Biochemist: The target is a DUF7448 domain-containing protein, with this sequence: MPYENQRELPVLIGQVLAEVTATGDRIDFKTTDGKQYCMLHNQDCCESVSIESIVGDLNDLIGEPILVAEEVSSEGEPPPASEGSEWGGPESFTWTFYKLATRKGYVDIRWYGSSNGYYSESVDFYEILPEA

The starting nanobody, numbered sequentially like the target, is: QVQLQESGGGLVQAGGSLRLSCAASGSILKILFMDWDRQAPGKQRELVATINSGGRTNYADSVKGRFTISRDNAKNTVYLQMNSLKPEDTAVYYCNALAVDLDDIVRFYWGQGTQVTVSS

Modelled complex:
């Protein structure tokens, strides 16, 4: 079940980011008015979900209103440098692309998930609420 | 509510080791990430190490090969093993977590910090 503060990426449209930080397989967003968001995979067990690449410069998302914020998911080929398996590879795989843009440029955050079909390969986006 | 308690800080000579612990307690459904940050006097807070619920880790370049983050899910506790300590590692070390409370709300939680001092 989704958590109460899970959000769709388009909530960023019109907002101005002060910081965007990629740390491992997590991206943290902070707006100029103090809102915070976190993009990550909620790990279940044995699936592999990670940021495969970030195309563009995250700094282009800072200081100008977000004009584009889209999530696109599809099954597709593994990346060329992926951990392809000689024993037939994963039984399930998912690409999730987060497309973000300001007047300064475009960024495409590309997540790749794979599993034996028993585990979620999705990516979550949360608005981080103030302390209760 | 969720509370984080750091322990294990102290004074150590350069080249020495310390192990920090951070125990999470309270009304926790799941911990998504646990981090160790540090802040040296006059410096900005920086991420040192992170570990997710599945055990994937990431480290700041300045500590790779010297520090190891690990977790004990049964105790909701993470550890930071700090080896080959340098005076530059002197800082207050903060535990923080991204966690889901029993109302299914994802929040950051912060500990109060533990001082690590590495003498030359």
């Amino acid at each position: 079940m989704p958590y109460e503060n899970q959000r769709e990426l388009p909530v960023l449209i019109g907002q101005v980011l002060a910081e965007v930080t990629a740390t491992g397989d997590r991206i943290d967003f902070k707006t100029t008015d103090g809102k915070q968001y976190c993009m990550l995979h909620n790990q279940d067990c044995c699936e592999s979900v990670s940021i495969e690449s970030i195309v563009g410069d995250l700094n282009d998302l800072i200081g100008e209103p977000i004009l584009v914020a889209e999530e696109v998911s599809s099954e597709g080929e593994p990346p060329p440098a992926s951990e392809g398996s000689e024993w037939g590879g994963p039984e399930s795989f998912t690409w999730t692309f987060y497309k973000l843009a300001t007047r300064k440029g475009y960024v495409d955050i590309r997540w790749y998930g794979s599993s034996n079909g028993y585990y979620s390969e999705s990516v979550d986006f949360y608005e981080i609420l103030p302390e209760a | 509510q969720v509370q984080l308690q750091e322990s294990g800080g102290g004074l150590v000579q350069a080249g020495g080791s310390l192990r920090l612990s951070c125990a999470a307690s309270g009304s926790i459904l799941k911990i998504l990430f646990m981090d160790w940050d540090r802040q040296a006097p006059g410096k900005q807070r920086e991420l040192v190490a992170t570990i997710n619920s599945g055990g994937r880790t990431n480290y700041a370049d300045s500590v790779k090969g010297r520090f190891t983050i690990s977790r004990d899910n049964a105790k909701n506790t993470v550890y930071l093993q700090m080896n080959s300590l340098k005076p530059e590692d002197t800082a207050v070390y903060y535990c923080n977590a991204l966690a889901v409370d029993l109302d299914d709300i994802v929040r950051f939680y912060w500990g109060q910090g533990t001082q690590v001092t590495v003498s030359s």

Structural biologist: Every structure and binding outcome here is a prediction from a modelled complex, not a measurement.

Biochemist: What does D35E do in the binder's CDR1?

Structural biologist: Predicted binding is essentially unchanged, so the starting design remains the parent sequence. Either acid forms a salt bridge with target R26, suggesting that the extra length adds little.

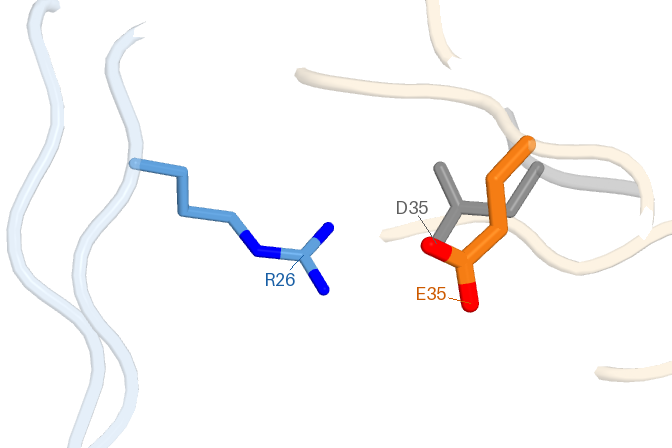
Binder edit D35E beside target R26, with the old side chain gray, the new one orange and target residues blue. These views use one predicted model apiece and draw its polar contacts as dashes; the discussion ignores those that don't recur across predictions.

Biochemist: And F33W, in the same loop?

Structural biologist: Predicted binding is improved, and this mutant becomes the parent sequence. Phenylalanine rests against target R26 and L40, while tryptophan also reaches T23. That added surface may outweigh the loss of the bonds from binder D35 and T50 to target R26.

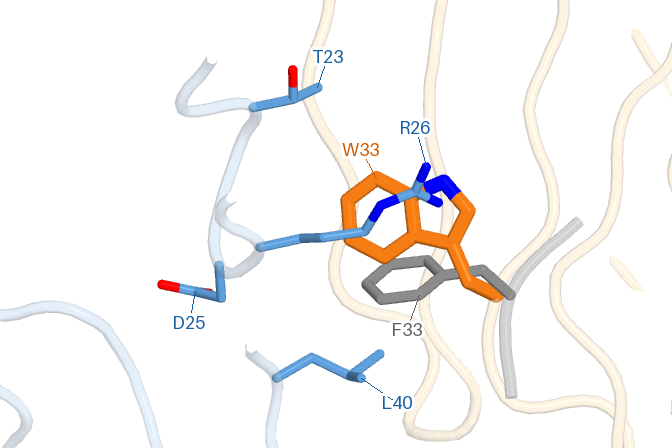
Binder edit F33W with target T23, D25, R26 and L40.

Biochemist: How about F108D, in CDR3?

Structural biologist: It comes out ahead in the prediction and is carried forward. Phenylalanine lies against target R26 and I128. Aspartate keeps the I128 contact, and its backbone hydrogen-bonds to the backbones of target L129 and E131. The gain may therefore reflect how the loop settles more than the new charge.

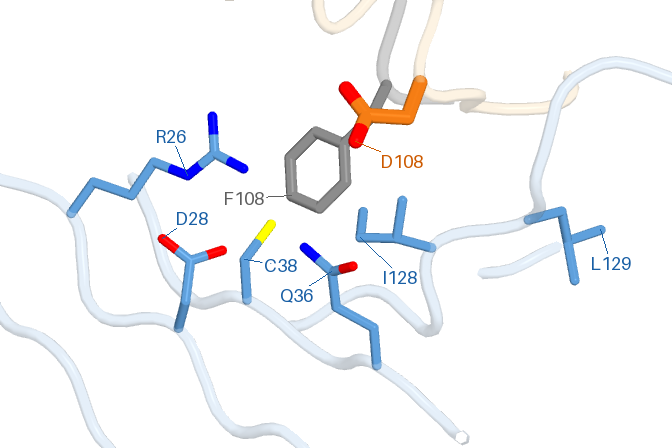
Binder edit F108D with target R26, D28, I128 and L129.

Biochemist: What happens with D104F, also in CDR3?

Structural biologist: Predicted binding stays about the same, and the edit is dropped. Both residues touch target Y3 and pair with target E4 through the backbone, a bond that needs no particular side chain.

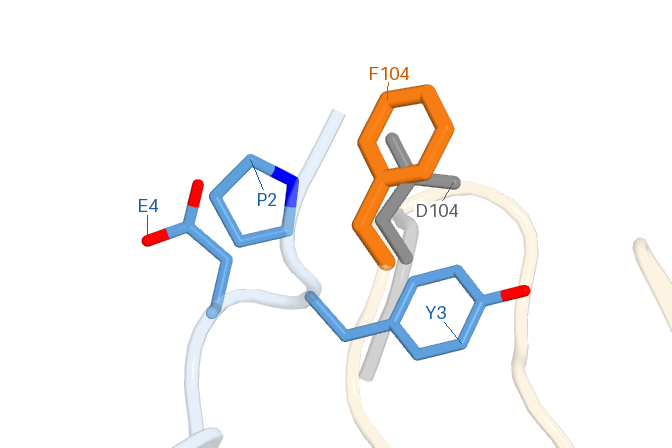
Binder edit D104F with target P2, Y3 and E4.

Biochemist: And V100W, earlier in that loop?

Structural biologist: Predicted binding is much weaker, so valine stays. Both side chains contact target Y3, but with tryptophan, binder D104, V106 and R107 lose their packing against target Y3, N5 and L129, respectively. The bulky ring probably displaces the rest of the loop.

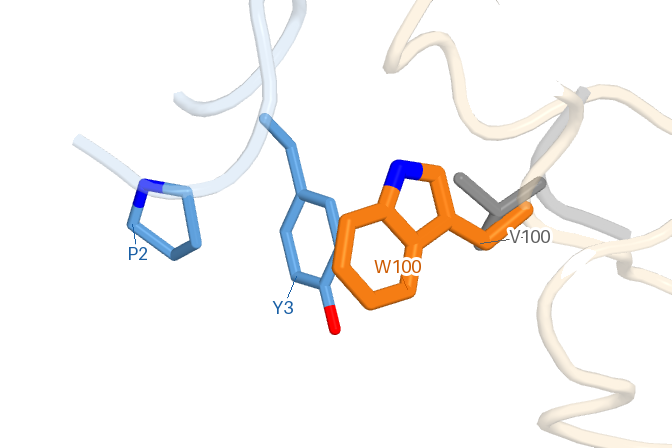
Binder edit V100W with target P2 and Y3.

Biochemist: What about V100M together with D104H?

Structural biologist: The pair is expected to reduce affinity, and neither is kept. Both positions still touch target Y3, and the backbone bond to target E4 survives, but binder V106 stops packing against target Y3 and N5. This mutant cannot separate the effects of the two edits.

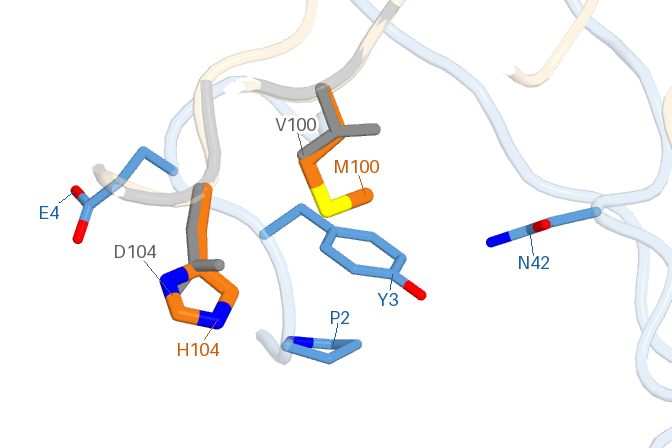
Binder edits V100M and D104H with target P2, Y3, E4 and N42.

Biochemist: What does W33F do, restoring the original CDR1 residue?

Structural biologist: Predicted binding is stronger, giving a new parent sequence. Phenylalanine trades target T23 for D25 while keeping R26 and L40. Binder D35 regains its salt bridge to target R26, and binder N58 now touches target T23 and hydrogen-bonds to D25. Only F108D distinguishes this background from the one that favored tryptophan, so the preferred ring apparently depends on binder position 108.

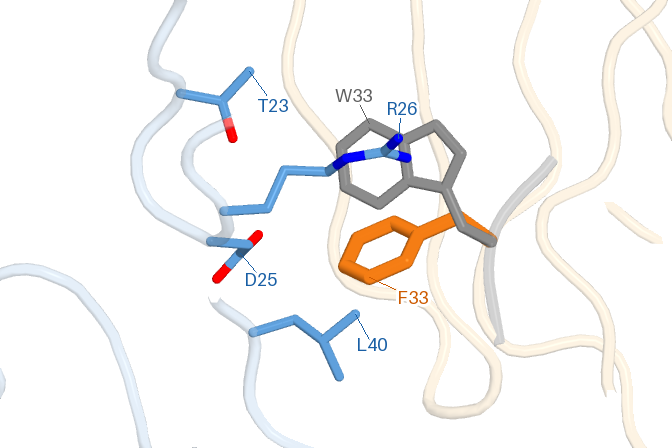
Binder edit W33F with target T23, D25, R26 and L40.

Biochemist: How do L29R in CDR1 and D108R in CDR3 fare together?

Structural biologist: They are predicted to stabilize the complex, and both enter the parent sequence. Binder L29 only grazes target Y3, and R29 has no lasting partner. Binder R108 keeps the backbone bond to target L129, gives up the I128 and E131 contacts, and forms a salt bridge with target D28, despite sitting near the positive R26. Binder T50 also regains its hydrogen bond to target R26. The new bridge is a plausible cause, though neither edit is tested alone.

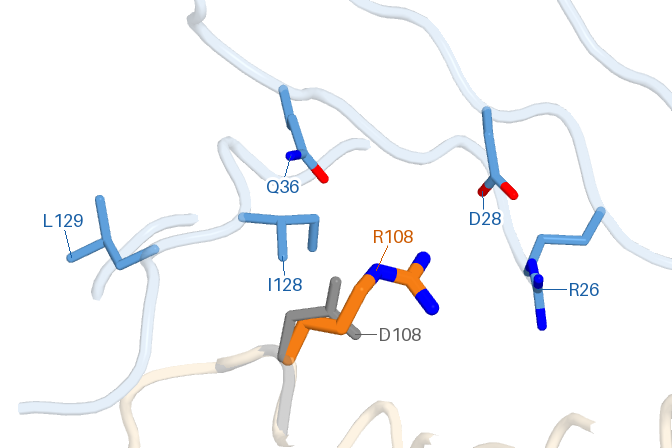
Binder edit D108R with target R26, D28, Q36, I128 and L129.

Biochemist: And D35K in CDR1 with R56N in CDR2?

Structural biologist: That mutant falls far behind in the prediction and is discarded. In the parent sequence, binder D35 pairs with target R26, and binder R56 with target D25. Lysine finds no stable contact, and asparagine only brushes D25. Losing these salt bridges likely explains the drop, although each edit's share is unknown.

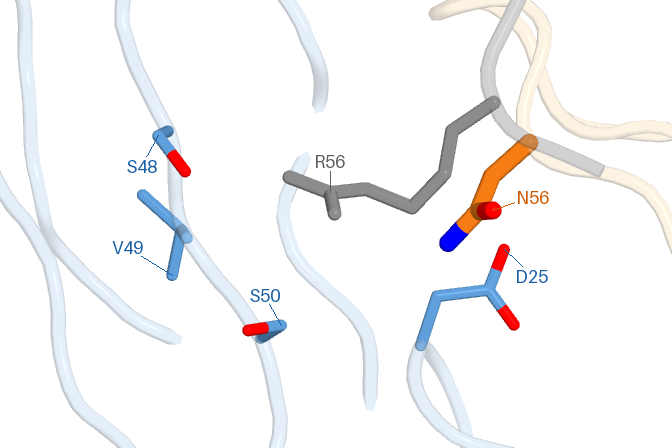
Binder edit R56N with target D25, S48, V49 and S50.

Biochemist: What about L32K, in CDR1?

Structural biologist: Predicted binding is reduced, so leucine stays. Leucine skims target Y3, L40 and N42, whereas lysine packs against Y3 and L40 and hydrogen-bonds to N42. However, binder K30 loses its own bond to target N42, and binder R56 its bridge to target D25. The new contacts may cost more than they bring.

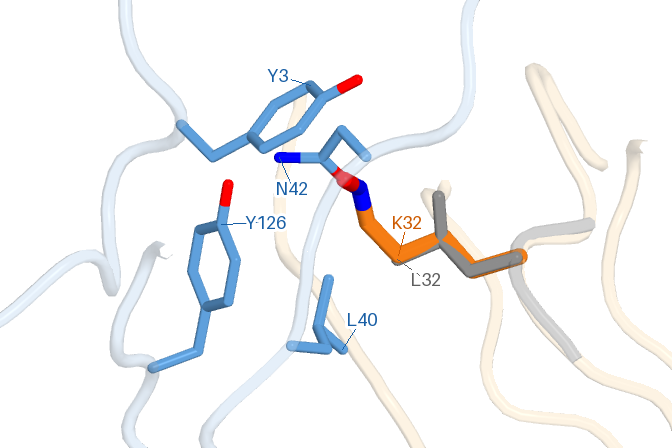
Binder edit L32K with target Y3, L40, N42 and Y126.

Biochemist: How does V100I fare in CDR3?

Structural biologist: It comes out behind in the prediction and is dropped. Isoleucine touches target Y3 as valine does, while binder N58 loses its hydrogen bonds to target G24 and D25. The local contacts do not explain this, though every mutant with a larger residue here does worse, suggesting limited room.

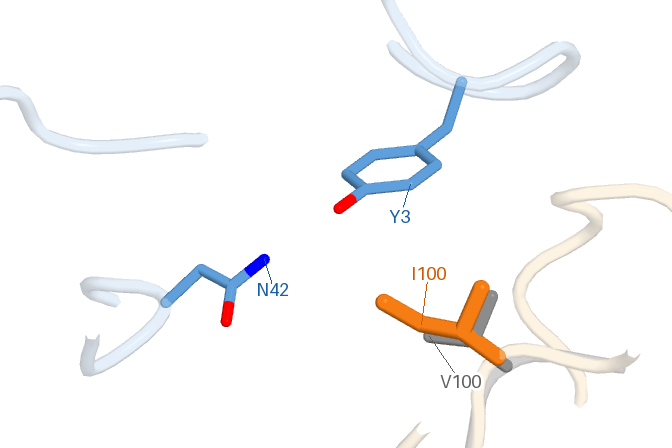
Binder edit V100I with target Y3 and N42.

Biochemist: And I105F, further along the loop?

Structural biologist: Predicted binding is effectively unchanged, and isoleucine remains. It touches target L129, while phenylalanine also reaches E4 and N5. A wider footprint need not mean better predicted affinity.

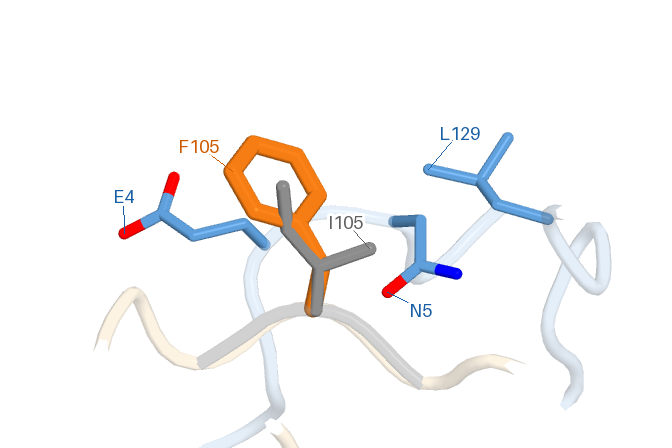
Binder edit I105F with target E4, N5 and L129.

Biochemist: What do R107Y and Y109V do together in CDR3?

Structural biologist: They are predicted to destabilize the complex greatly, and neither is kept. Binder R107 lies along target L129, P130 and A132 and hydrogen-bonds to the P130 backbone, whereas tyrosine there touches only E131. Binder position 109 contacts target E131 either way. Losing arginine's hold may matter, but both edits could contribute.

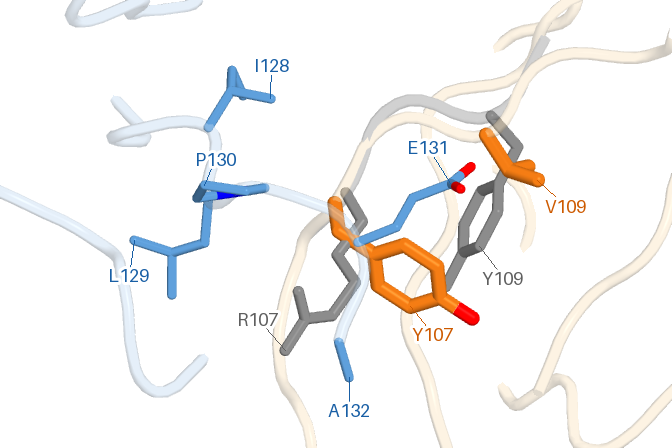
Binder edits R107Y and Y109V with target L129, P130, E131 and A132.

Biochemist: What about F33W combined with N58V in CDR2?

Structural biologist: The prediction is about level, so the parent sequence stands. Tryptophan keeps target R26 but loses D25 and L40. Valine retains target T23, but its nonpolar side chain cannot replace asparagine's hydrogen bonds to G24 and D25. The contacts do not explain why these losses are tolerated.

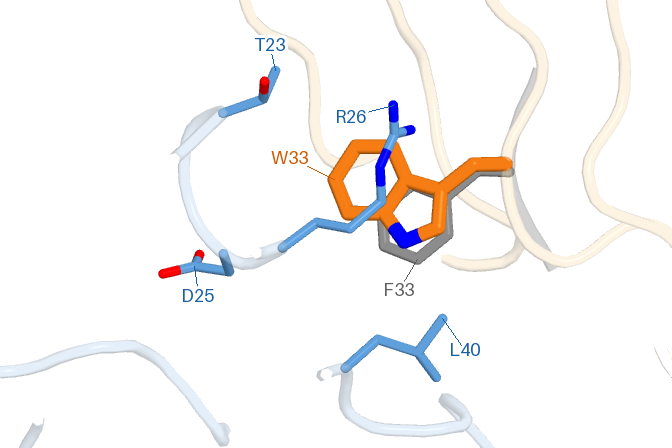
Binder edit F33W with target T23, D25, R26 and L40.

Biochemist: And R56G, in CDR2?

Structural biologist: Predicted binding is weaker, and arginine stays. Glycine has no side chain to supply the packing and salt bridge with target D25, and binder F33 and N58 lose that residue too. Arginine seems to help organize this patch, though glycine's flexibility could also matter.

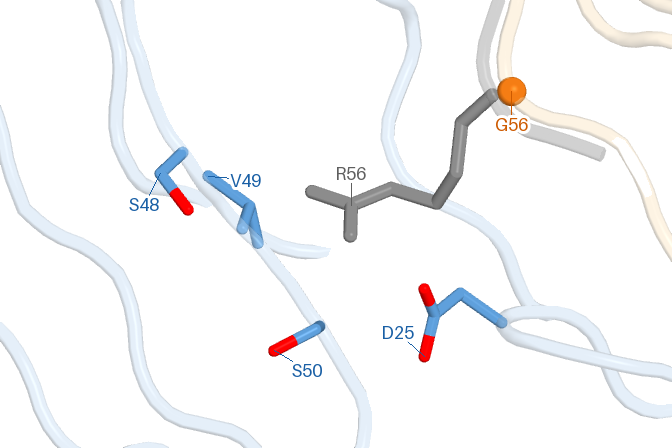
Binder edit R56G with target D25, S48, V49 and S50.

Biochemist: What does V106K do in CDR3?

Structural biologist: It is expected to reduce affinity sharply and is discarded. Valine nestles among target Y3, N5, Y126 and I128. Lysine keeps the backbone bonds to target N5 and L129 and adds a hydrogen bond to N42, but packs only against Y126. Binder V100 and D104 also lose target Y3. A long, charged side chain probably suits this largely hydrophobic spot poorly.

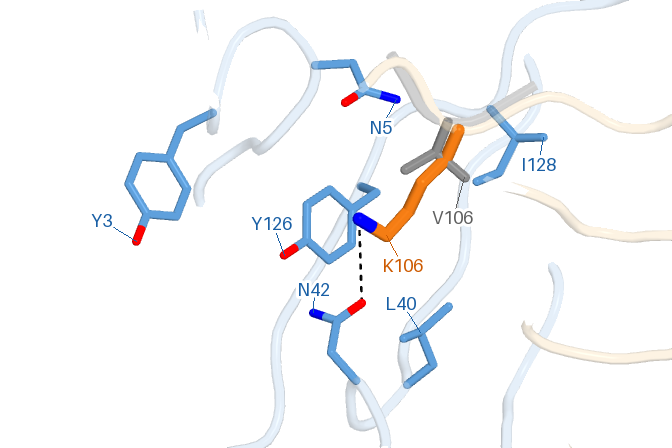
Binder edit V106K with target Y3, N5, N42, Y126 and I128.

Biochemist: How about Y109I, in the same loop?

Structural biologist: Predicted binding is reduced, so tyrosine remains. Either residue rests against target E131, leaving no clear local explanation. Farther away, binder F33 and R56 stop packing against target D25, which may reflect a shift in how the binder sits.

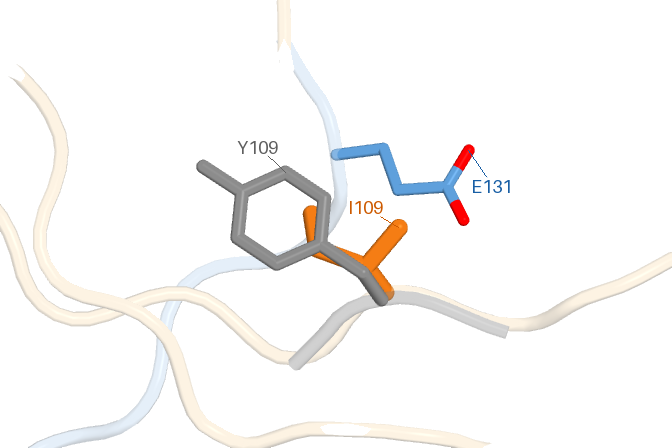
Binder edit Y109I with target E131.

Biochemist: And R107P, nearby?

Structural biologist: Predicted binding is far weaker, and the edit is dropped. Proline loses arginine's contacts with target L129, P130 and A132 and scarcely reaches N5. Neighboring binder V106 loses its packing against target N5 and I128 and its backbone bond to L129. Proline restricts the backbone and lacks an amide hydrogen, so it probably distorts this segment.

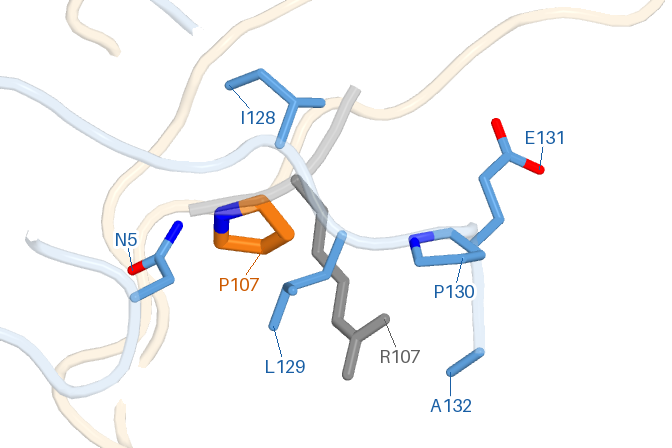
Binder edit R107P with target N5, I128, L129, P130 and A132.

Biochemist: Which design is best overall?

Structural biologist: The one carrying L29R and F108R relative to the start, with binder position 33 back at phenylalanine. Its predicted binding is far stronger than the starting design's, and its interface is modelled with confidence.

Its sequence is: QVQLQESGGGLVQAGGSLRLSCAASGSIRKILFMDWDRQAPGKQRELVATINSGGRTNYADSVKGRFTISRDNAKNTVYLQMNSLKPEDTAVYYCNALAVDLDDIVRRYWGQGTQVTVSS

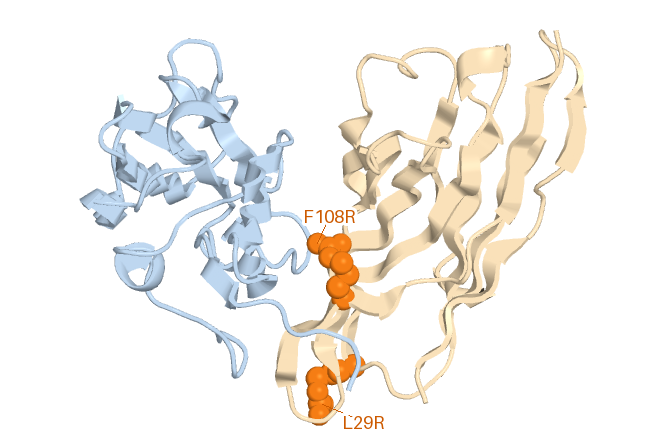
The whole final complex, with the target pale blue, the binder pale orange and the changed side chains, R29 and R108, as orange spheres.

Biochemist: So what does this target want from a binder?

Structural biologist: The predictions favor a CDR3 that bonds through its backbone to both ends of the target chain. They prefer compact valines at binder positions 100 and 106 against target Y3, arginine at 107 along the target's tail, and tyrosine at 109 beside target E131. Arginine at binder position 108, facing target D28, also looks useful, though its gain comes together with L29R.

In the other loops, they favor complementary charges: an acid at binder position 35 for target R26, and arginine at 56 for target D25. Binder position 33 suits an aromatic ring against target R26 and L40, with the better size depending on context. Binder positions 104 and 105 accept phenylalanine without benefit.

In the binder, the predictions argue against extra bulk at 100, lysine at 32 or 106, proline at 107, isoleucine at 109, and stripping away the salt bridges. They give little reason to add a contact that unsettles those already in place.